The target was a DUF4178 domain-containing protein from an unclassified Bosea.

Target sequence: MSLIDENDPVQSVFAPVLGLPAWSVQKGQGSMLTFEFGNPSLYIREPIETKEAASAKIVAWRRRRTVKPIGEWWLWIYCCNWRCIVRGREAAHSESTSKRIGSAARELDGQRLLSISVDPLKGTSRFAFDLGAVLETWPYEDEDLDEQWWLQHRSSYTFAYRKDGRYSWSAERSGEEVWLPLPSGATGIVA

Starting nanobody, numbered sequentially along the chain: QVQLVESGGGSVQAGGSLRLSCAASGSILRNYTMGWYRQAPGKQRELVAAIDIFFDTVYADFVKGRFTISRDNAKNTVYLQMNSLKPEDTAVYYCKAESSYGFYGSGTESYWGQGTQVTVSS

Structure prediction before any mutation:
């Protein structure tokens, strides 16, 4: 059972991930970055029966079984600005080309996550890795309250960090998300 | 229990654009395959586009290139960006959430929205 320390929610949630190697690090849709941590298992999307009218392409897509390796933990850098610095040099940022973002993902792949820190007043975060990579995030400058990134434990719970520095902690299928403020002293973890 | 609410429909001239939204409450959408469907009067409901939890997408042949499905898990919302609209796109548009995955193909859930009307004038 996962317990969250409301005095230091970020440290509490990331404790089992610190020191683990990130694997299958990839560029997702757009500028997303996705990380797997922990023991791999297979995620299987089963064929879906199509009862409504659908083109042959859609029917075929729905009838395939999709099998992908996933970790015990998923980290998704989602709706935020970010930059990846490798040994002091910027490898890519969220507005970089797909090729540069993919190259940065390959640099991150295999490195162990050493620390994470957040500044809830600014909505920023910093992930430090053991072979010289640092990933920094900061919110978009619009009025939307975007989820910047989330860490999901498979079949258990999701920790999400929002643009305004609030977090959500929810069990899978637990219903509506609740956004809570981070205590200023609880997120002072530095690499 | 998932409730889905579509919005963004309306009337537009041929060649115009609309962005449909499907907001969820009661559960987190990031674990569902999401689809947009449409039904014109007197016609069968038909699947227009789908997106899975890995953001892999598929489109009906008649709409590919003009429409884009996307999801914003932070806002618990799925979108259908509809460009270059034609009168034959006139229909009620529905979103659907489906769960059909897991280690052992465990139970399937599905939920429908109430629909939003799209009308395209020539």
């Amino acid at each position: 059972m996962s317990l969250i320390d409301e005095n230091d929610p970020v440290q509490s949630v990331f404790a089992p991930v610190l020191g683990l190697p990130a694997w299958s690090v990839q560029k997702g849709q757009g500028s997303m970055l996705t990380f797997e941590f922990g023991n791999p298992s297979l995620y299987i999307r089963e064929p879906i029966e199509t009862k409504e009218a659908a083109s042959a392409k859609i029917v075929a897509w729905r009838r395939r079984r999709t099998v992908k390796p996933i970790g015990e933990w998923w980290l998704w850098i989602y709706c935020c600005n970010w930059r990846c610095i490798v040994r002091g040099r910027e490898a890519a940022h969220s507005e970089s080309t797909s090729k540069r973002i993919g190259s940065a993902a390959r640099e991150l792949d295999g490195q162990r996550l050493l620390s994470i820190s957040v500044d809830p007043l600014k909505g920023t975060s910093r992930f430090a890795f053991d072979l010289g990579a640092v990933l920094e995030t900061w919110p978009y400058e619009d009025e939307d309250l975007d989820e910047q990134w989330w860490l999901q434990h498979r079949s258990s719970y999701t920790f999400a960090y929002r643009k305004d520095g609030r977090y959500s902690w929810s069990a899978e299928r637990s219903g509506e998300e609740v956004w809570l403020p981070l205590p200023s002293g609880a997120t002072g973890i530095v690499a | 229990q998932v409730q889905l609410v579509e919005s963004g429909g309306g009337s537009v001239q041929a060649g115009g654009s609309l962005r449909l939204s499907c907001a969820a409450s009661g559960s987190i959408l990031r674990n569902y395959t999401m689809g947009w469907y449409r039904q014109a009067p007197g016609k069968q409901r038909e699947l227009v586009a789908a997106i899975d939890i890995f953001f892999d997408t598929v489109y009906a042949d008649f709409v590919k290139g003009r429409f884009t499905i996307s999801r914003d898990n932070a806002k618990n919302t799925v979108y259908l960006q509809m460009n270059s609209l034609k009168p034959e796109d006139t229909a009620v548009y529905y979103c659907k959430a489906e769960s059909s995955y897991g280690f052992y193909g465990s139970g399937t859930e599905s939920y429908w929205g109430q629909g939003t009307q799209v009308t395209v004038s020539s």

All structures and effects on binding described here were computed predictions, best taken as informed guesses, and none was measured.

## Step 1: D56W and K96N

For the variant with mutations D56W and K96N, predicted affinity fell far below that of the starting design, which remained the current lead. In the binder's CDR2, Asp56 had formed a hydrogen bond with target Trp61 and a salt bridge with target Arg64, while binder Lys96 had only grazed target Glu52. The variant could not be placed reliably. Trading a paired charge for a bulky ring was a plausible cause, although the two mutations were not separated.

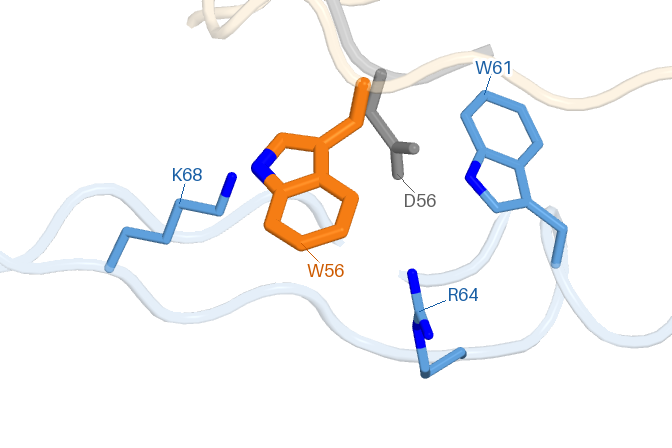
D56W is shown with the old side chain in gray, the new one in orange, and target Trp61, Arg64 and Lys68 in blue. Dashes in these pictures mark polar contacts in a single prediction; some don't hold up in repeat predictions, and the text doesn't count them.

## Step 2: Y32H, F55D, E98Q and G102L

Relative to the current lead, Y32H, F55D, E98Q and G102L made the modelled interaction much weaker, with no dependable pose. Binder Tyr32 had lacked a steady partner, but Phe55 had rested against target Gln29, Met32 and Trp76, a largely nonpolar patch ill suited to aspartate. In CDR3, Glu98 had paired with target Arg62, and Gly102 had made a backbone hydrogen bond with target Ile44. Disturbing any of these could have contributed.

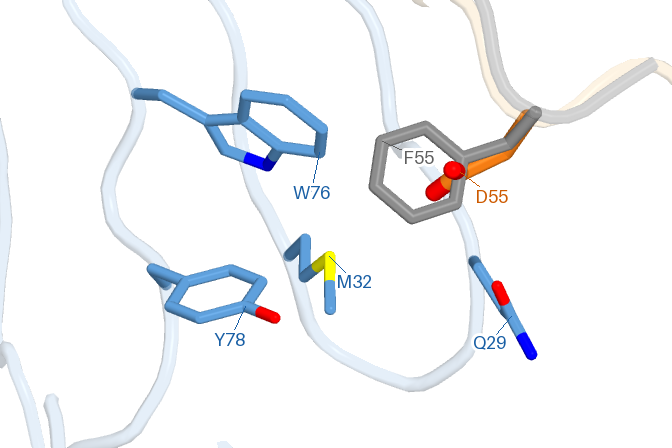
F55D is shown beside target Gln29, Met32, Trp76 and Tyr78.

## Step 3: Y59K and E98K

With Y59K and E98K present, the binder's hold was predicted to loosen greatly, and no trustworthy complex emerged. Binder Tyr59 had only brushed target Ser55, Lys57 and Ile58. The charge reversal at binder position 98 was the likelier problem, since lysine would repel target Arg62 where glutamate had attracted it.

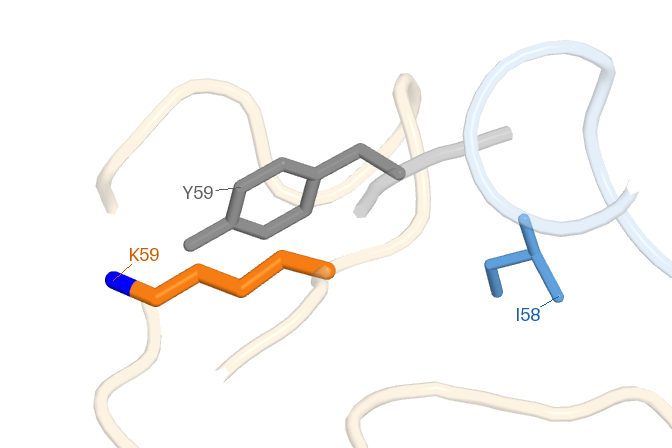
Y59K is shown near target Ile58.

## Step 4: K96Q and G102N

When K96Q and G102N were introduced, predicted binding stayed about level, and neither was kept. Binder Gln96 had no steady partner, and Asn102 only skimmed target Ile44, without glycine's backbone hydrogen bond. In the framework, binder Arg45 gained a salt bridge to target Glu52, while binder Leu47 left target Arg62. The glycine's bond therefore seemed dispensable here, or its loss was offset.

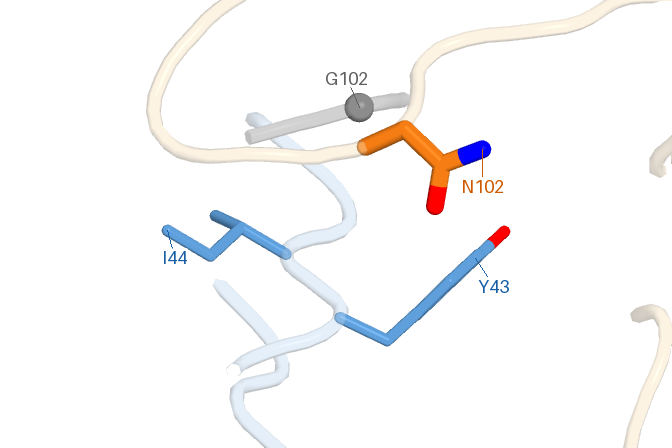
G102N is shown with target Tyr43 and Ile44.

## Step 5: E98Y and F103E

The computed effect of E98Y and F103E was reduced target engagement. Binder Tyr98 lay against target Ile48 but could not replace the salt bridge to target Arg62, and binder position 103 had no steady contact before or after. The pose shifted, bringing binder Phe54 to target Ile70 and binder Asp56 to target Lys68. Binder Asp52 and Asp56 lost interactions with target Trp61, and Asp52 also lost its pairing with target Arg45. The new contacts apparently did not repay these losses.

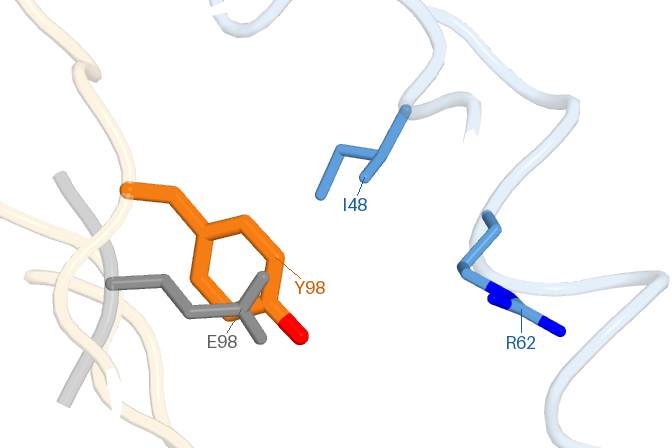
E98Y is shown with target Ile48 and Arg62.

## Step 6: V58I and E98R

For the V58I and E98R variant, predicted affinity dropped steeply, and its placement was uncertain. Binder Val58 had sat against target Lys57, Ile58 and Trp61, where isoleucine would add only a little bulk. Arginine at binder position 98 was more drastic, again putting a positive charge in place of the acidic partner of target Arg62. The starting design remained the current lead.

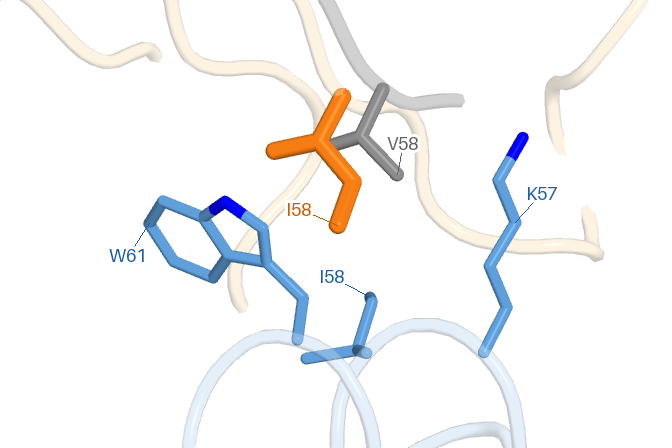
V58I is shown beside target Lys57, Ile58 and Trp61.

## Step 7: I53P and F54Y

Relative to the current lead, I53P and F54Y made the predicted interaction neither clearly stronger nor weaker, and the pair was not retained. Binder Pro53 met target Tyr43 as isoleucine had. Binder Tyr54 preserved the ring's contacts with target Tyr43 and Lys68, reached target Ile70 and hydrogen-bonded to target Arg154. The structure did not explain why these additions brought no gain.

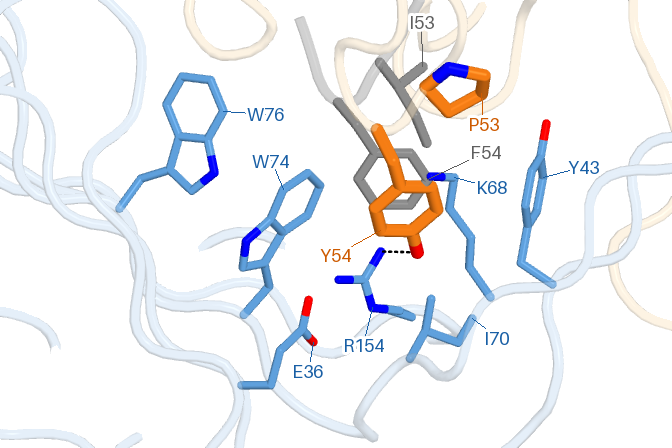
F54Y and I53P are shown among target residues including Tyr43, Lys68, Ile70 and Arg154.

## Step 8: V58R and Y101D

With V58R and Y101D in place, the binder's hold was expected to tighten, and this variant became the current lead. Binder Arg58 lay against target Ile58 and Trp61, no longer engaging target Lys57; arginine's long chain and flat charged tip can suit an aromatic neighbor. Binder Asp101 gave up tyrosine's contact with target Tyr43 and only grazed target Ile44 and Glu46.

Framework Gln44 and Leu47 gained contacts with target Ala53 and Ala54, respectively, but other interactions disappeared, including binder Asp52's salt bridge to target Arg45. This mixed exchange offered no clear explanation.

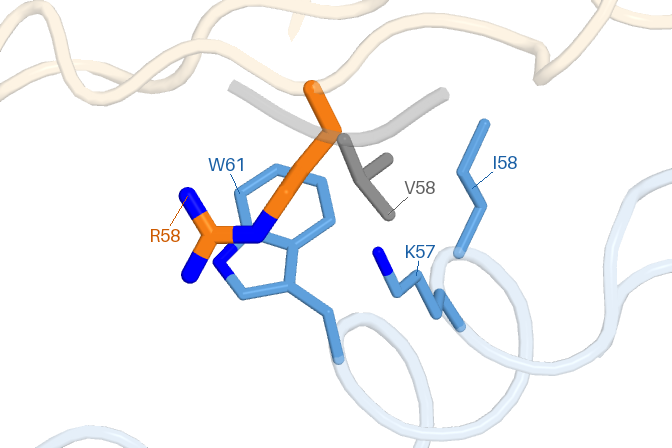
V58R is shown with target Lys57, Ile58 and Trp61.

## Step 9: D56Q and E98W

Introducing D56Q and E98W gave much looser predicted binding and no reliable pose. In the current lead, binder Asp56 had only brushed target Trp61, whereas binder Glu98 had still paired with target Arg62. Losing that salt bridge again seemed the more probable cause.

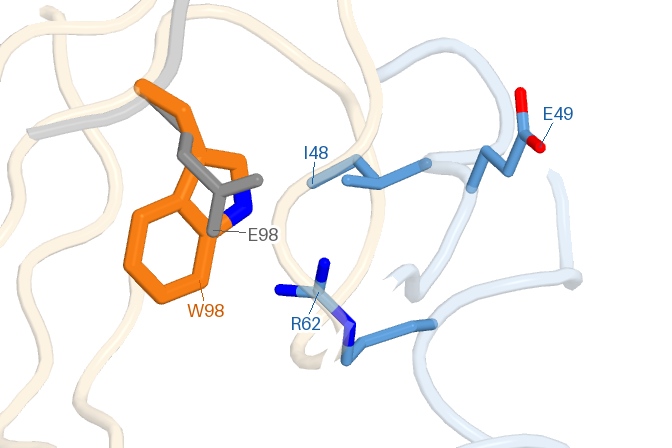
E98W is shown with target Ile48, Glu49 and Arg62, with the variant overlaid on the earlier design's pose.

## Step 10: Y59F and D101W

The predicted effect of Y59F and D101W was improved target engagement, and both were carried forward. Binder Phe59, like the tyrosine before it, hardly reached target Ile58. Binder Trp101, however, spread across target Tyr43, Ile44, Arg45, Thr66 and Lys68. Its broad ring probably covered this strand surface better than the small aspartate had. Binder Ile28 and Phe103 also gained contacts with target Glu177 and Ser41, respectively, and binder Asp56 hydrogen-bonded to target Gln29.

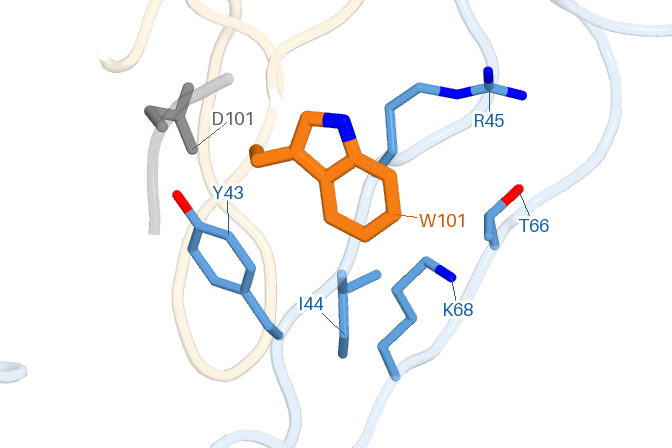
D101W is shown with target Tyr43, Ile44, Arg45, Thr66 and Lys68, with the old binder overlaid on the new pose.

## Step 11: N31F and D56N

For the N31F and D56N variant, computed affinity fell relative to the current lead. Binder Asn31, in CDR1, had hydrogen-bonded to target Gln152, and binder Asp56 to target Gln29. The variant adopted a different pose, with its Phe31 against target Ile70 and its Asn56 just reaching target Tyr78. The lost polar interactions may have helped set the binder's orientation.

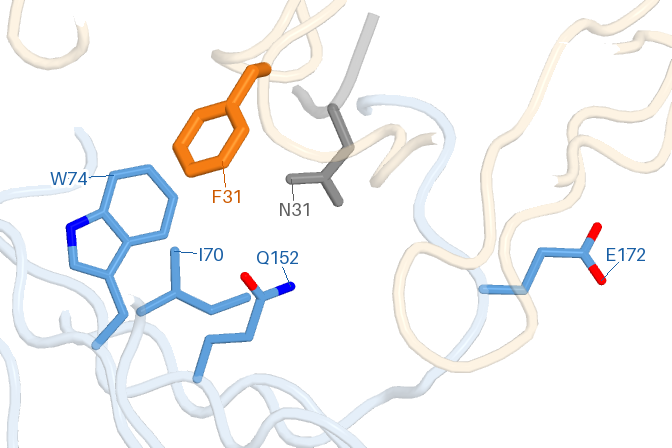
N31F is shown with target Ile70, Trp74, Gln152 and Glu172.

## Step 12: I53P, F55M, S99R and S110D

Together, I53P, F55M, S99R and S110D made the modelled interaction stronger, and all four entered the current lead. Where serine had lacked a steady partner, binder Arg99 hydrogen-bonded to target Tyr43 and formed a salt bridge with target Glu172, despite the nearby positive charge of target Arg173. Binder Met55 preserved phenylalanine's contacts with target Gln29, Met32, Trp76 and Tyr78. Binder Pro53 left target Tyr43 and grazed target Trp76, while binder position 110 remained unengaged.

Binder Ser27, Ile28 and Tyr32 also gathered around target Glu172, the first two bonding to its backbone, although binder Lys96 lost a salt bridge to target Glu52. The new cluster plausibly explained the gain, but no single mutation could be credited.

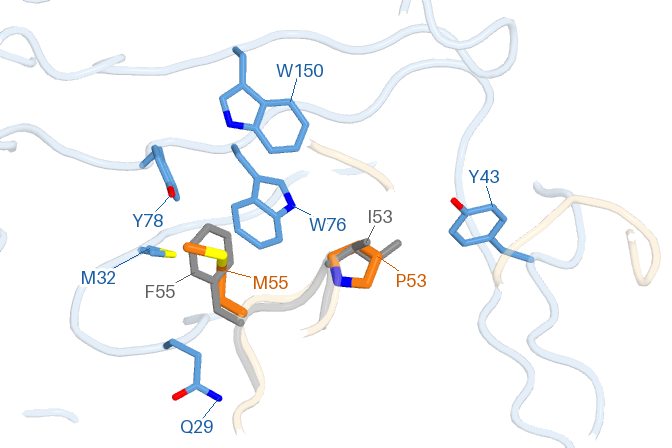
F55M and I53P are shown with target Gln29, Met32, Tyr43, Trp76, Tyr78 and Trp150.

## Step 13: P53S and F103M

With P53S and F103M present, the binder's hold was predicted to loosen sharply. Binder Phe103 had by now nestled against target Ser41, Leu42, Tyr43, Ile70 and Arg154, whereas Met103 found no lasting contact. Binder position 53 was peripheral with either side chain. The pose shifted, and CDR1 lost its hydrogen bonds to target Glu172, suggesting that the aromatic ring had helped brace the wider interface.

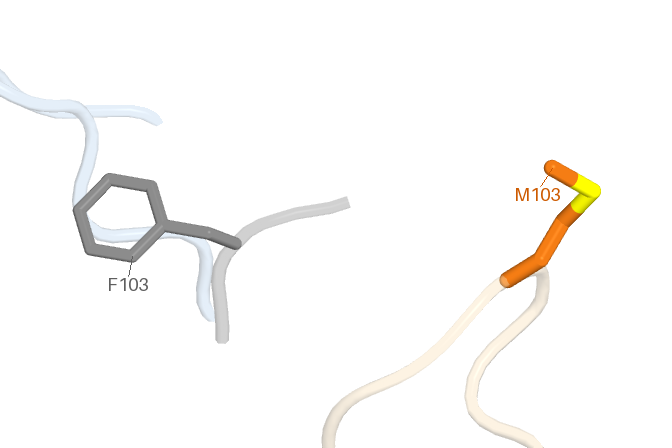
F103M is shown with the old binder overlaid on the new pose and no target residue near enough to draw.

## Step 14: Y32I, F54Y, M55R and G102H

When Y32I, F54Y, M55R and G102H were introduced, predicted binding became far looser, and no convincing pose remained. Binder Tyr32 had leaned on target Glu172, and binder Phe54 on target Tyr43, Lys68 and Trp74. F54Y had been tolerated in step 7, so suspicion fell more on the others. Binder Arg55 would bring charge into methionine's largely nonpolar site, and His102 might crowd the place where glycine had bonded to target Ile44.

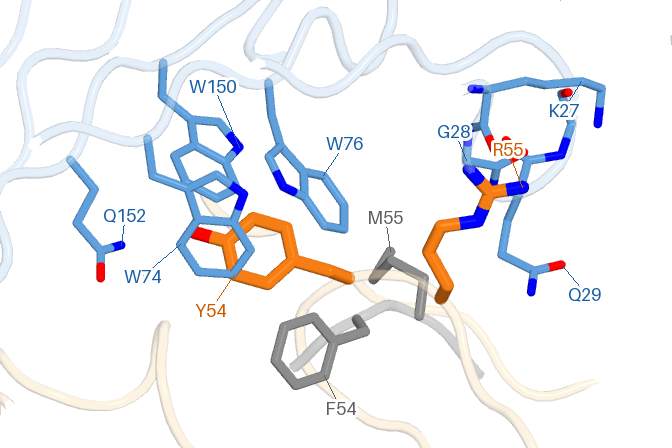
M55R and F54Y are shown near target Gln29, Trp74, Trp76 and Trp150, with the variant overlaid on the earlier design's pose.

## Step 15: R58A and R99K

The modelled effect of R58A and R99K was reduced target engagement. Binder Ala58 still met target Trp61 and also reached target Ile58. Binder Lys99 kept the positive charge but lost arginine's bonds to target Tyr43 and Glu172, and the pose shifted, breaking CDR1's hydrogen bonds to the latter. Charge alone seemed insufficient, perhaps because arginine's forked tip can bridge partners more readily.

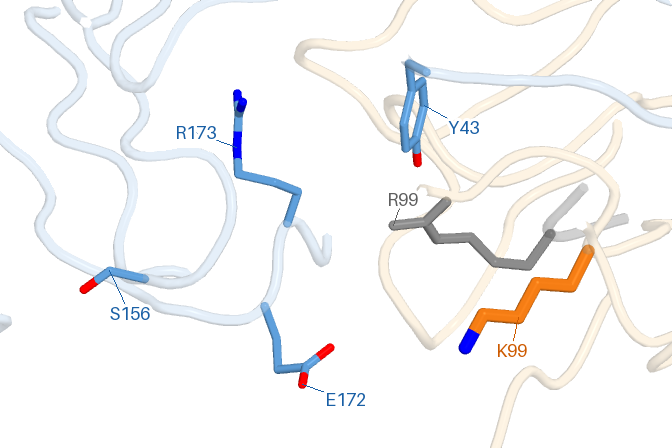
R99K is shown with target Tyr43, Ser156, Glu172 and Arg173.

## Step 16: F54Y, R99S, W101S and F103L

For the variant carrying F54Y, R99S, W101S and F103L, predicted affinity fell far below that of the current lead. Binder Tyr54 exchanged target Trp74 for Ile70, and binder Ser99 had no steady partner. Binder Ser101 retained only target Tyr43 and Arg45, hydrogen-bonding to the former, while binder Leu103 retained only target Ile70 and Arg154. The pose shifted and CDR1 again lost its bonds to target Glu172, probably because the smaller CDR3 side chains could not support the arrangement.

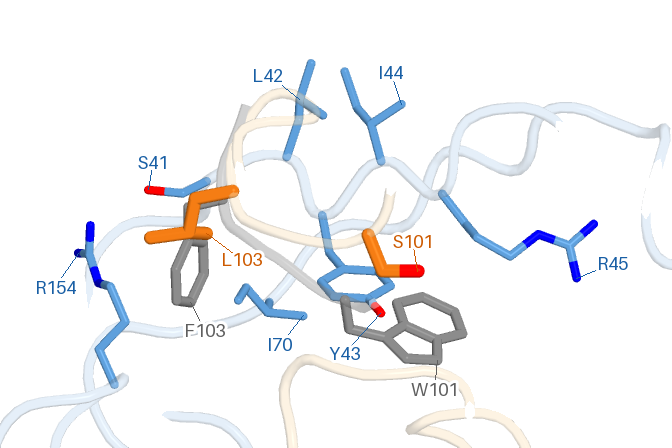
F103L and W101S are shown with target Ser41, Leu42, Tyr43, Ile44, Arg45, Ile70 and Arg154.

## The resulting design

The design from step 12 was the best overall, with far better predicted binding than the start. It carried I53P, F55M, V58R, Y59F, S99R, Y101W and S110D.

Final sequence: QVQLVESGGGSVQAGGSLRLSCAASGSILRNYTMGWYRQAPGKQRELVAAIDPFMDTRFADFVKGRFTISRDNAKNTVYLQMNSLKPEDTAVYYCKAERSWGFYGSGTEDYWGQGTQVTVSS

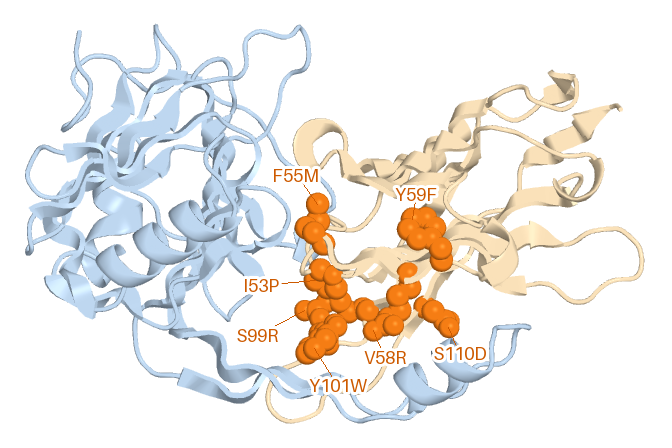
The whole complex is shown with the target in pale blue, the binder in pale orange, and side chains that differ from the start as orange spheres.

## What this target wanted

The predictions favored a CDR3 combining well-placed charges with large rings. Binder Glu98 paired with target Arg62, and binder Arg99 bridged target Tyr43 and Glu172. Binder Trp101 and Phe103 covered the strands around target Tyr43, with the small Gly102 between them bonding to target Ile44.

In CDR2, they favored aromatic Phe54, nonpolar Met55 against target Met32 and Trp76, Asp56 as a hydrogen-bond partner for target Gln29, and Arg58 beside target Trp61. CDR1 supplied hydrogen bonds to target Gln152 and Glu172, and its Arg30 paired with target Glu147 and Glu177. Framework Tyr37, Gln44 through Leu47, and Trp112 held the target loop around Glu52 and Ala53.

The predictions disfavored every variant that replaced binder Glu98 or Asp56, put a charge at position 55, or replaced Arg99, Trp101 or Phe103 once all three were engaged. Those mutations always came with others, so their individual costs remained inferences, but they were the changes to avoid.